The binder covered a stretch of beta strands and adjoining loops, where exposed nonpolar side chains lay among charged and polar ones. That surface belonged to an AraC-type arabinose-binding/dimerisation domain-containing protein from Paenibacillaceae, and the binder was an antibody Fv. Every complex here was modelled, and every outcome was predicted rather than measured.

Target: MQTYDLNNHLESAPKHIGALMGFERTKVLQLQLRAGAFVPEHDTDADVLIIVQKGTAVFDFSGKQVELTPQTLLHMPPLEKHSVRALDEDVEMVVIRIER

Starting antibody: VH: EVQLQESGPSLVKPSQTLSLTCSVTGDSITNYVWSWIRKFPGNKLEYMGYITLRGKTSYHPSLKSRISITRDTSKNQYYLQLNSVTTEDTATYYCASLFGRVWGAGTTVTVSS VL: DIVLTQSPATLSVTPGDSVSLSCRASQSVEEGLHWYQQKSHESPRLLIKYASELESGIPSRFSGSGSGTDFTLSINSVETEDFGMYFCQQLFGKIYTFGGGTKLEIK

Modelled complex:
Amino acid sequence: MQTYDLNNHLESAPKHIGALMGFERTKVLQLQLRAGAFVPEHDTDADVLIIVQKGTAVFDFSGKQVELTPQTLLHMPPLEKHSVRALDEDVEMVVIRIER
Amino acid sequence: EVQLQESGPSLVKPSQTLSLTCSVTGDSITNYVWSWIRKFPGNKLEYMGYITLRGKTSYHPSLKSRISITRDTSKNQYYLQLNSVTTEDTATYYCASLFGRVWGAGTTVTVSS
Amino acid sequence: DIVLTQSPATLSVTPGDSVSLSCRASQSVEEGLHWYQQKSHESPRLLIKYASELESGIPSRFSGSGSGTDFTLSINSVETEDFGMYFCQQLFGKIYTFGGGTKLEIK
């Protein structure tokens, strides 16, 4: 078994996207956004699970929005277009991508 | 389809409070971050603030001391209150989704004696 | 505050001309810039998202480019319905400022 630290990288950059680990069809990433930072609209060909450690993130799915907090879990199916941003506070997320 | 409509007075006296309502149809207001934006004479647009899906607010610093954005989820409405208005607050006021995909028709408010 | 400077203030053209409108940010906004059209007596309409993504339902003669501080909205072969005001808005940071606008008018 192995553990992976969820270090905060936002002191040196407004946005951090970094690999933590992977196995089989699964990749696990960190996504961290300073307040106001964002990832533009995109999609991916995998199922995506997102868990928030700190703060809140707002996801936009072609106009409909979802707010993620440390008490929420988001699932997106493959090819669902979305953008994500932090509003007035920093957010730290773990992103798990699972190819079908 | 989501639709927005502003309502409220067209004339407000200086030092009074401006109160506007945005009525939302076609979806629940809890599914969007909602904002207020105003357009001054001369076509200058100013972002004023927002209310999130869970009711958290954020305001432009220049308005922070006089602005309040609230909502009533049972009526599917959200509101702007701007205290202590002056003639410089004369503008067309829009409700809109924060990311600009949906806008109301706008309502013109004149602040005058 | 991030200041957006749009130029020119007014652009007079004949239908069929191709035009470019400029928006310059006082600091980097990355791709966080939207373009809107506002015709007389109408609310703003979103044209371009995130500098270059065309909003659904917007004619393909509209396109956007740029990142960081310098952005361009292009209209290939202006049509009579395209005359009106054009605004850029930045969505980076905590305060979402607008540019001063460019008026596109018939020559």

Numbering runs sequentially along each chain, and antibody residues are marked heavy or light. Each variant was compared with the parent, the best design up to that point.

## Heavy 58

Changing S to H at position 58, in heavy CDR2, left predicted binding about the same. Neither side chain held a steady contact with the target, and the parent stayed.

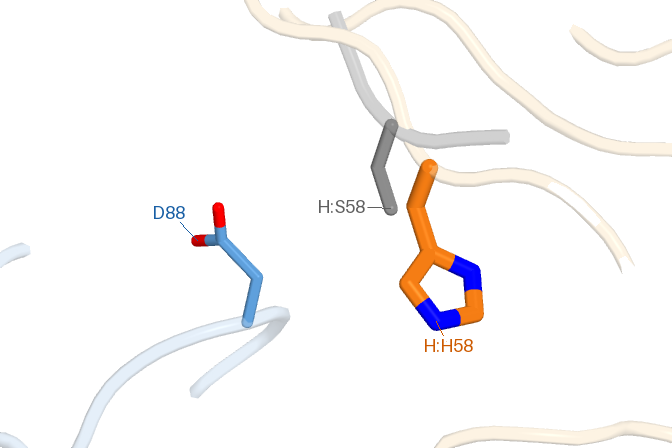
S (gray) to H (orange) at heavy position 58, with target D88 (blue). These views use one predicted model apiece and draw its polar contacts as dashes; a bond that most other predictions lack is treated as absent in the text.

## Heavy 33

In heavy CDR1, V to L at position 33 was predicted to improve binding. Valine rested against target V58 and hydrogen-bonded through its backbone to target Q65. Leucine kept both contacts and also packed against Q65, so its longer reach probably filled the space better. This variant became the parent.

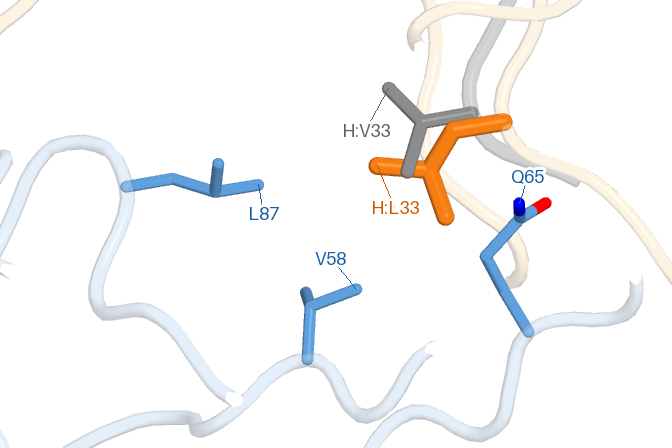
V to L at heavy position 33, with target V58, Q65 and L87.

## Heavy 32, valine

Next door, Y to V at heavy position 32 ranked level with the parent and was not kept. Tyrosine lay across target G63, K64 and Q65, which valine only grazed. New contacts from heavy CDR2 may have offset the loss.

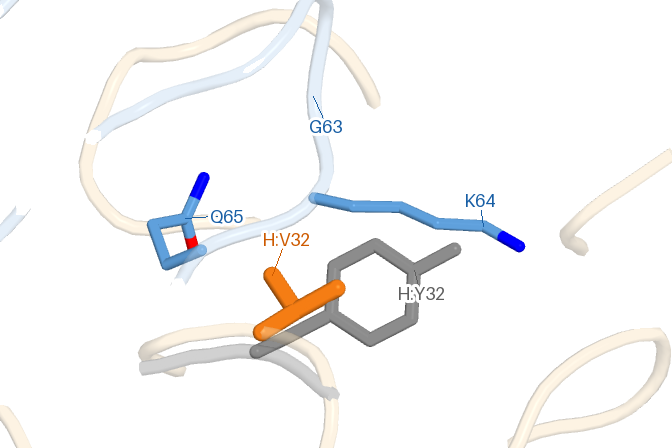
Y to V at heavy position 32, with target G63, K64 and Q65.

## Heavy 32, phenylalanine

Y to F at heavy position 32 made little difference in silico. The ring still covered target G63 and K64, though no longer Q65, suggesting that the hydroxyl was dispensable. Tyrosine stayed.

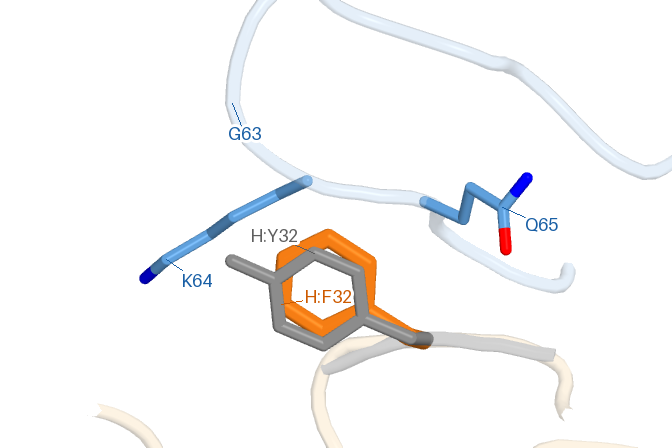
Y to F at heavy position 32, with target G63, K64 and Q65.

## Light 50

In light CDR2, Y to D at position 50 was expected to hurt and was dropped. Tyrosine packed against target F38, P40 and S83 and hydrogen-bonded to R85. Aspartate formed a salt bridge with R85 but packed only against F38. Charge pairing apparently could not replace the ring's broad coverage.

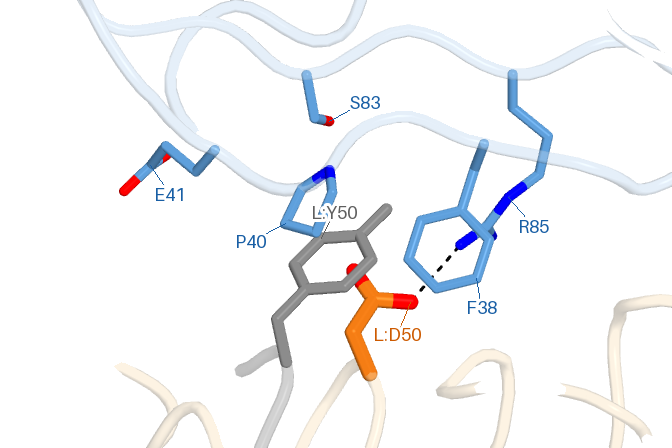
Y to D at light position 50, with target F38, P40, S83 and R85.

## Light 91

The variant with L to A at position 91, in light CDR3, ranked lower and was set aside. The backbone hydrogen bond to target R85 survived, but the one joining light G93 to target G36 disappeared. Leucine may have supported the loop's shape.

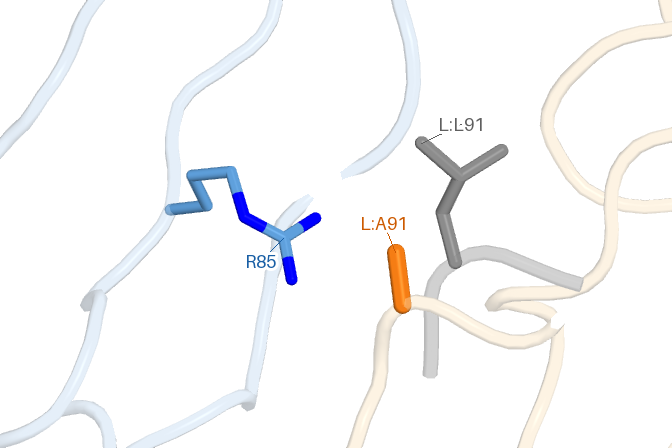
L to A at light position 91, with target R85.

## Light 31

E to Q at position 31, in light CDR1, was predicted to be neutral. Glutamate skimmed target F38 and P40, while glutamine settled against P40, apparently too small a gain to matter. The parent stood.

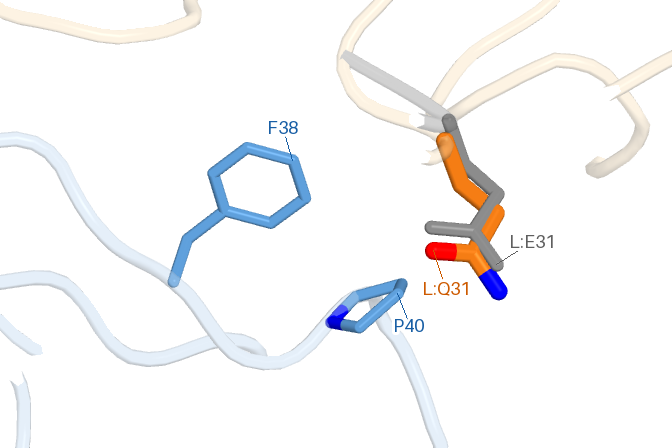
E to Q at light position 31, with target F38 and P40.

## Heavy 27

With D to S at position 27, in heavy CDR1, the variant outperformed the parent in silico and replaced it. Aspartate's salt bridge to target K64 vanished, and serine made no lasting contact, so the local change did not explain the gain. The benefit may have arisen elsewhere: heavy Y32 and L53 gained hydrogen bonds to target G63 and E67, and heavy K56 paired with target E89.

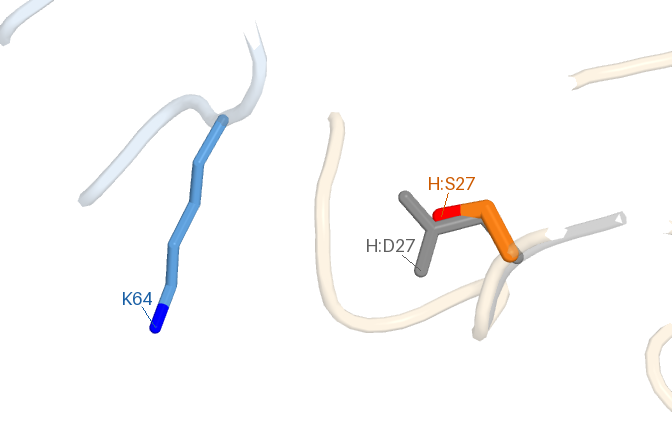
D to S at heavy position 27, with target K64.

## Heavy 98 and 101, light 31

This variant combined L to I at position 98 and R to H at position 101, in heavy CDR3, with E to K at light position 31. Together they were predicted to boost binding, and all were carried forward.

At heavy 98, a backbone hydrogen bond to target Q65 gave way to packing against Q65 and L87. Heavy 101 traded salt bridges with target E41 and D60 for contact with G63, while light 31 loosened its contact with target P40. This comparison alone could not assign the credit.

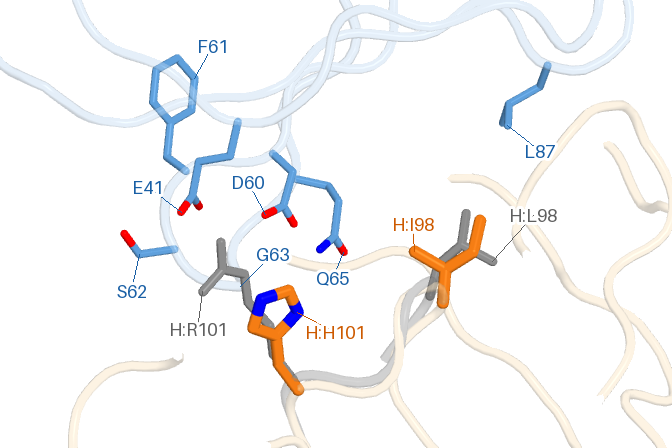
L to I at heavy position 98 and R to H at 101, with target E41, D60, G63, Q65 and L87.

## Heavy 33, light 91 and 94

L to Y at heavy position 33, L to K at light position 91 and K to N at light position 94 together ranked far lower and were discarded. Tyrosine exchanged packing against target Q65 and E67 for contact with L87 and a hydrogen bond to E67, while heavy Y32 lost its packing. Contacts at the two light positions hardly changed. Crowding by the ring or a poorly accommodated lysine could have been responsible.

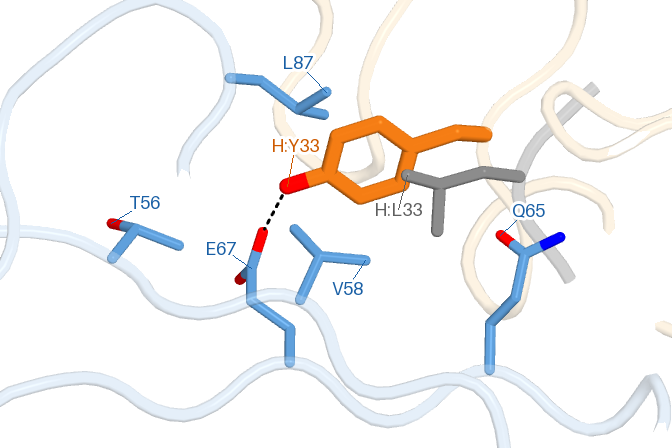
L to Y at heavy position 33, with target V58, Q65, E67 and L87.

## Heavy 50

In heavy CDR2, Y to M at position 50 was predicted to impair binding. Tyrosine pressed against target L87, which methionine scarcely reached. A rigid ring probably suited that nonpolar side chain better, and it stayed.

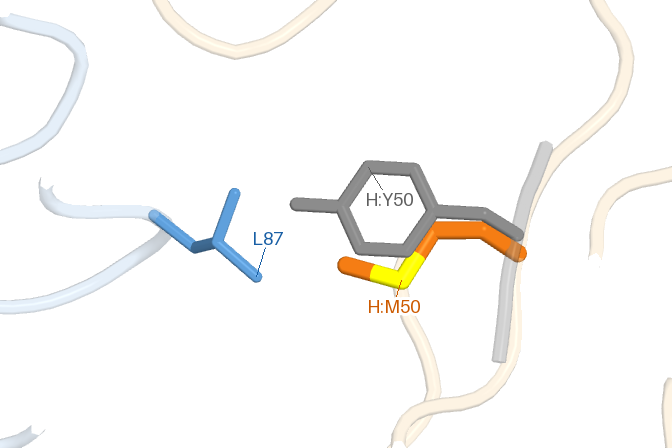
Y to M at heavy position 50, with target L87.

## Heavy 52

The ranking hardly moved with T to P at position 52, also in heavy CDR2. Both residues merely brushed target E67 and L87, and the parent remained.

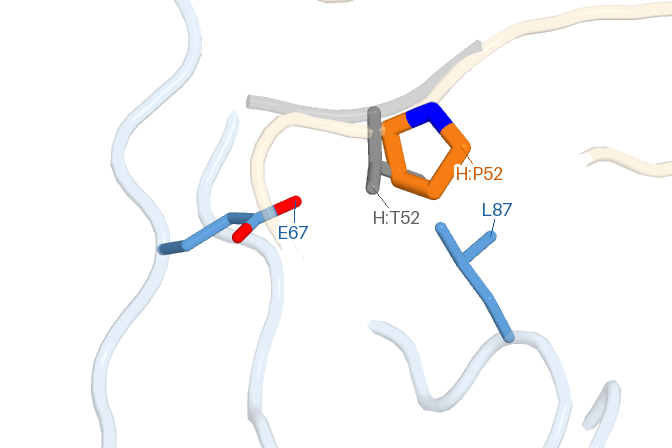
T to P at heavy position 52, with target E67 and L87.

## Heavy 98, leucine

Reverting I to L at heavy position 98 underperformed in silico. Isoleucine's packing against target Q65 and L87 shrank to a glancing contact with L87. This isolated a contribution from isoleucine, whose branch near the backbone probably fitted better, and it was retained.

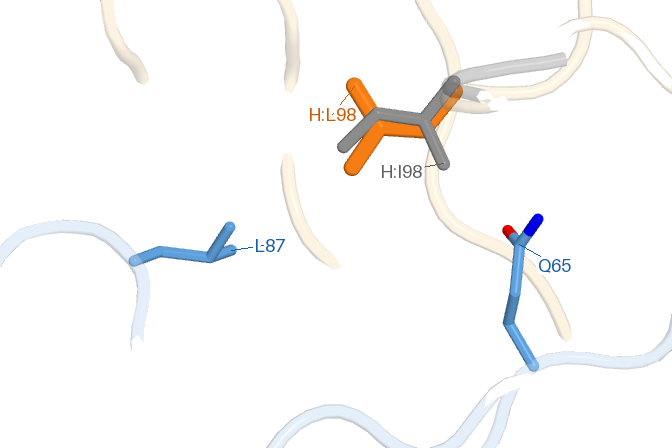
I to L at heavy position 98, with target Q65 and L87.

## Light 30

E to F at position 30, in light CDR1, was predicted to diminish binding sharply and was dropped. A salt bridge with target K15 gave way to packing against P14, and heavy I98 and F99 lost contacts with target Q65 and V58. The charge pair may have anchored the antibody's orientation.

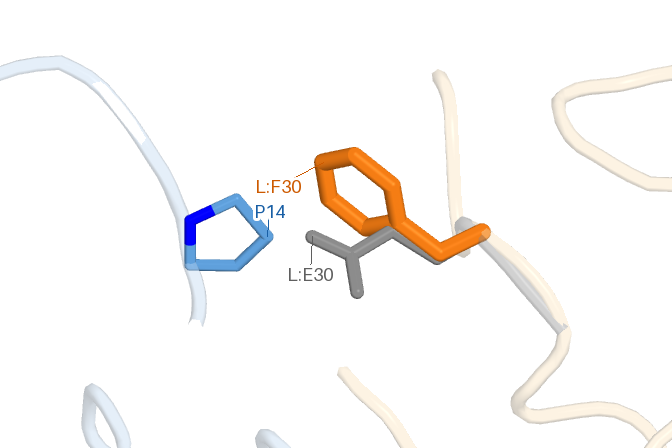
E to F at light position 30, with target P14 and the parent overlaid on the new pose.

## Heavy 98, light 31 and 32

I to L at heavy position 98 came with K to Q at position 31 and G to N at position 32 in light CDR1. The combination underperformed badly in silico and was not kept.

Leucine again lost isoleucine's packing, and light 31 remained peripheral. Where glycine had grazed target F38, asparagine hydrogen-bonded to the backbone of target G36, while heavy L33 lost its bond to target Q65. Since leucine alone cost less, the light mutations probably added to the damage.

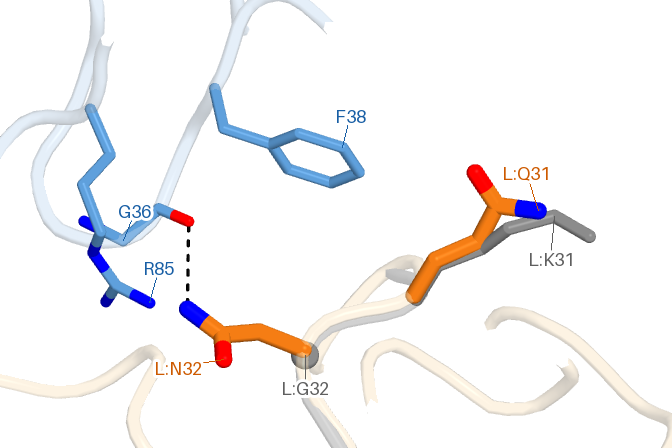
K to Q at light position 31 and G to N at 32, with target G36, F38 and R85 and the parent overlaid on the new pose.

## Heavy 98, serine

I to S at heavy position 98 was expected to hurt greatly, so isoleucine stayed. Serine hydrogen-bonded to target Q65 but gave up the packing against Q65 and L87, and heavy L33 lost packing against target V58 and Q65. A small polar group apparently could not sustain this cluster.

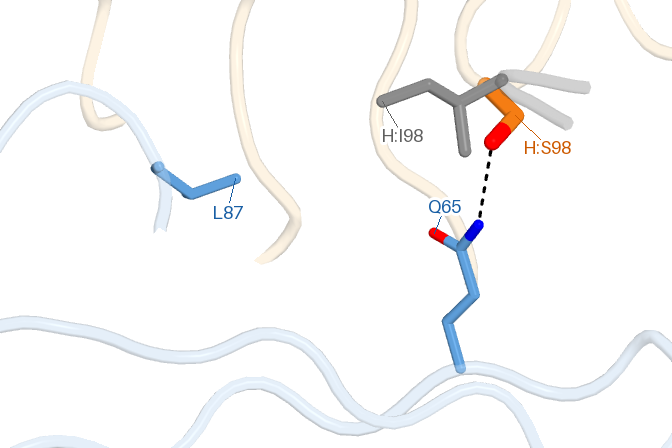
I to S at heavy position 98, with target Q65 and L87.

## Heavy 32, light 93 and 94

Y to N at heavy position 32, with G to K at position 93 and K to R at position 94 in light CDR3, ranked lower and was rejected. Asparagine replaced ring packing with hydrogen bonds to target G63 and Q65. Light 93 lost its backbone bond to target G36, and light 94 lost its faint contacts. Glycine's flexibility may have mattered, but no mutation was isolated.

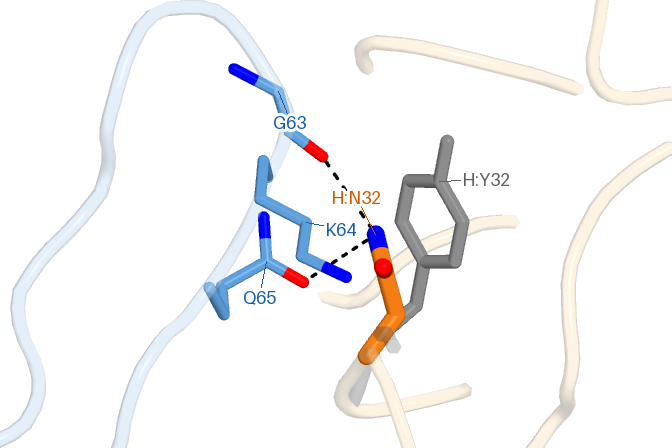
Y to N at heavy position 32, with target G63, K64 and Q65.

## What the predictions favored

The best design carried heavy S27, L33, I98 and H101 with light K31. It ranked far higher than the start, with a confidently modelled interface.

Final antibody: VH: EVQLQESGPSLVKPSQTLSLTCSVTGSSITNYLWSWIRKFPGNKLEYMGYITLRGKTSYHPSLKSRISITRDTSKNQYYLQLNSVTTEDTATYYCASIFGHVWGAGTTVTVSS VL: DIVLTQSPATLSVTPGDSVSLSCRASQSVEKGLHWYQQKSHESPRLLIKYASELESGIPSRFSGSGSGTDFTLSINSVETEDFGMYFCQQLFGKIYTFGGGTKLEIK

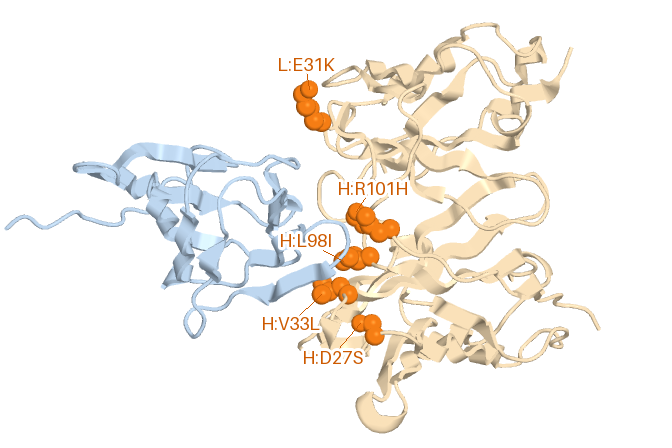
The final complex, with the target pale blue, the antibody pale orange and side chains changed from the start as orange spheres.

Over target V58, Q65 and L87, the predictions favored well-fitted nonpolar side chains: leucine at heavy 33, isoleucine at heavy 98 and tyrosine's ring at heavy 50. Heavy F99 also packed broadly, though it was never varied. Serine was preferred to aspartate at heavy 27, while heavy 32, 52 and 58 tolerated the single mutations tried.

On the light chain, the models favored glutamate at 30 facing target K15, tyrosine at 50 spanning target F38, P40 and R85, and leucine at 91. Less directly, they supported keeping glycine at light 32 and 93. They argued against replacing the K15 salt bridge with an aromatic contact, and against trading the packing at heavy 98 or light 50 for a small polar or charged side chain.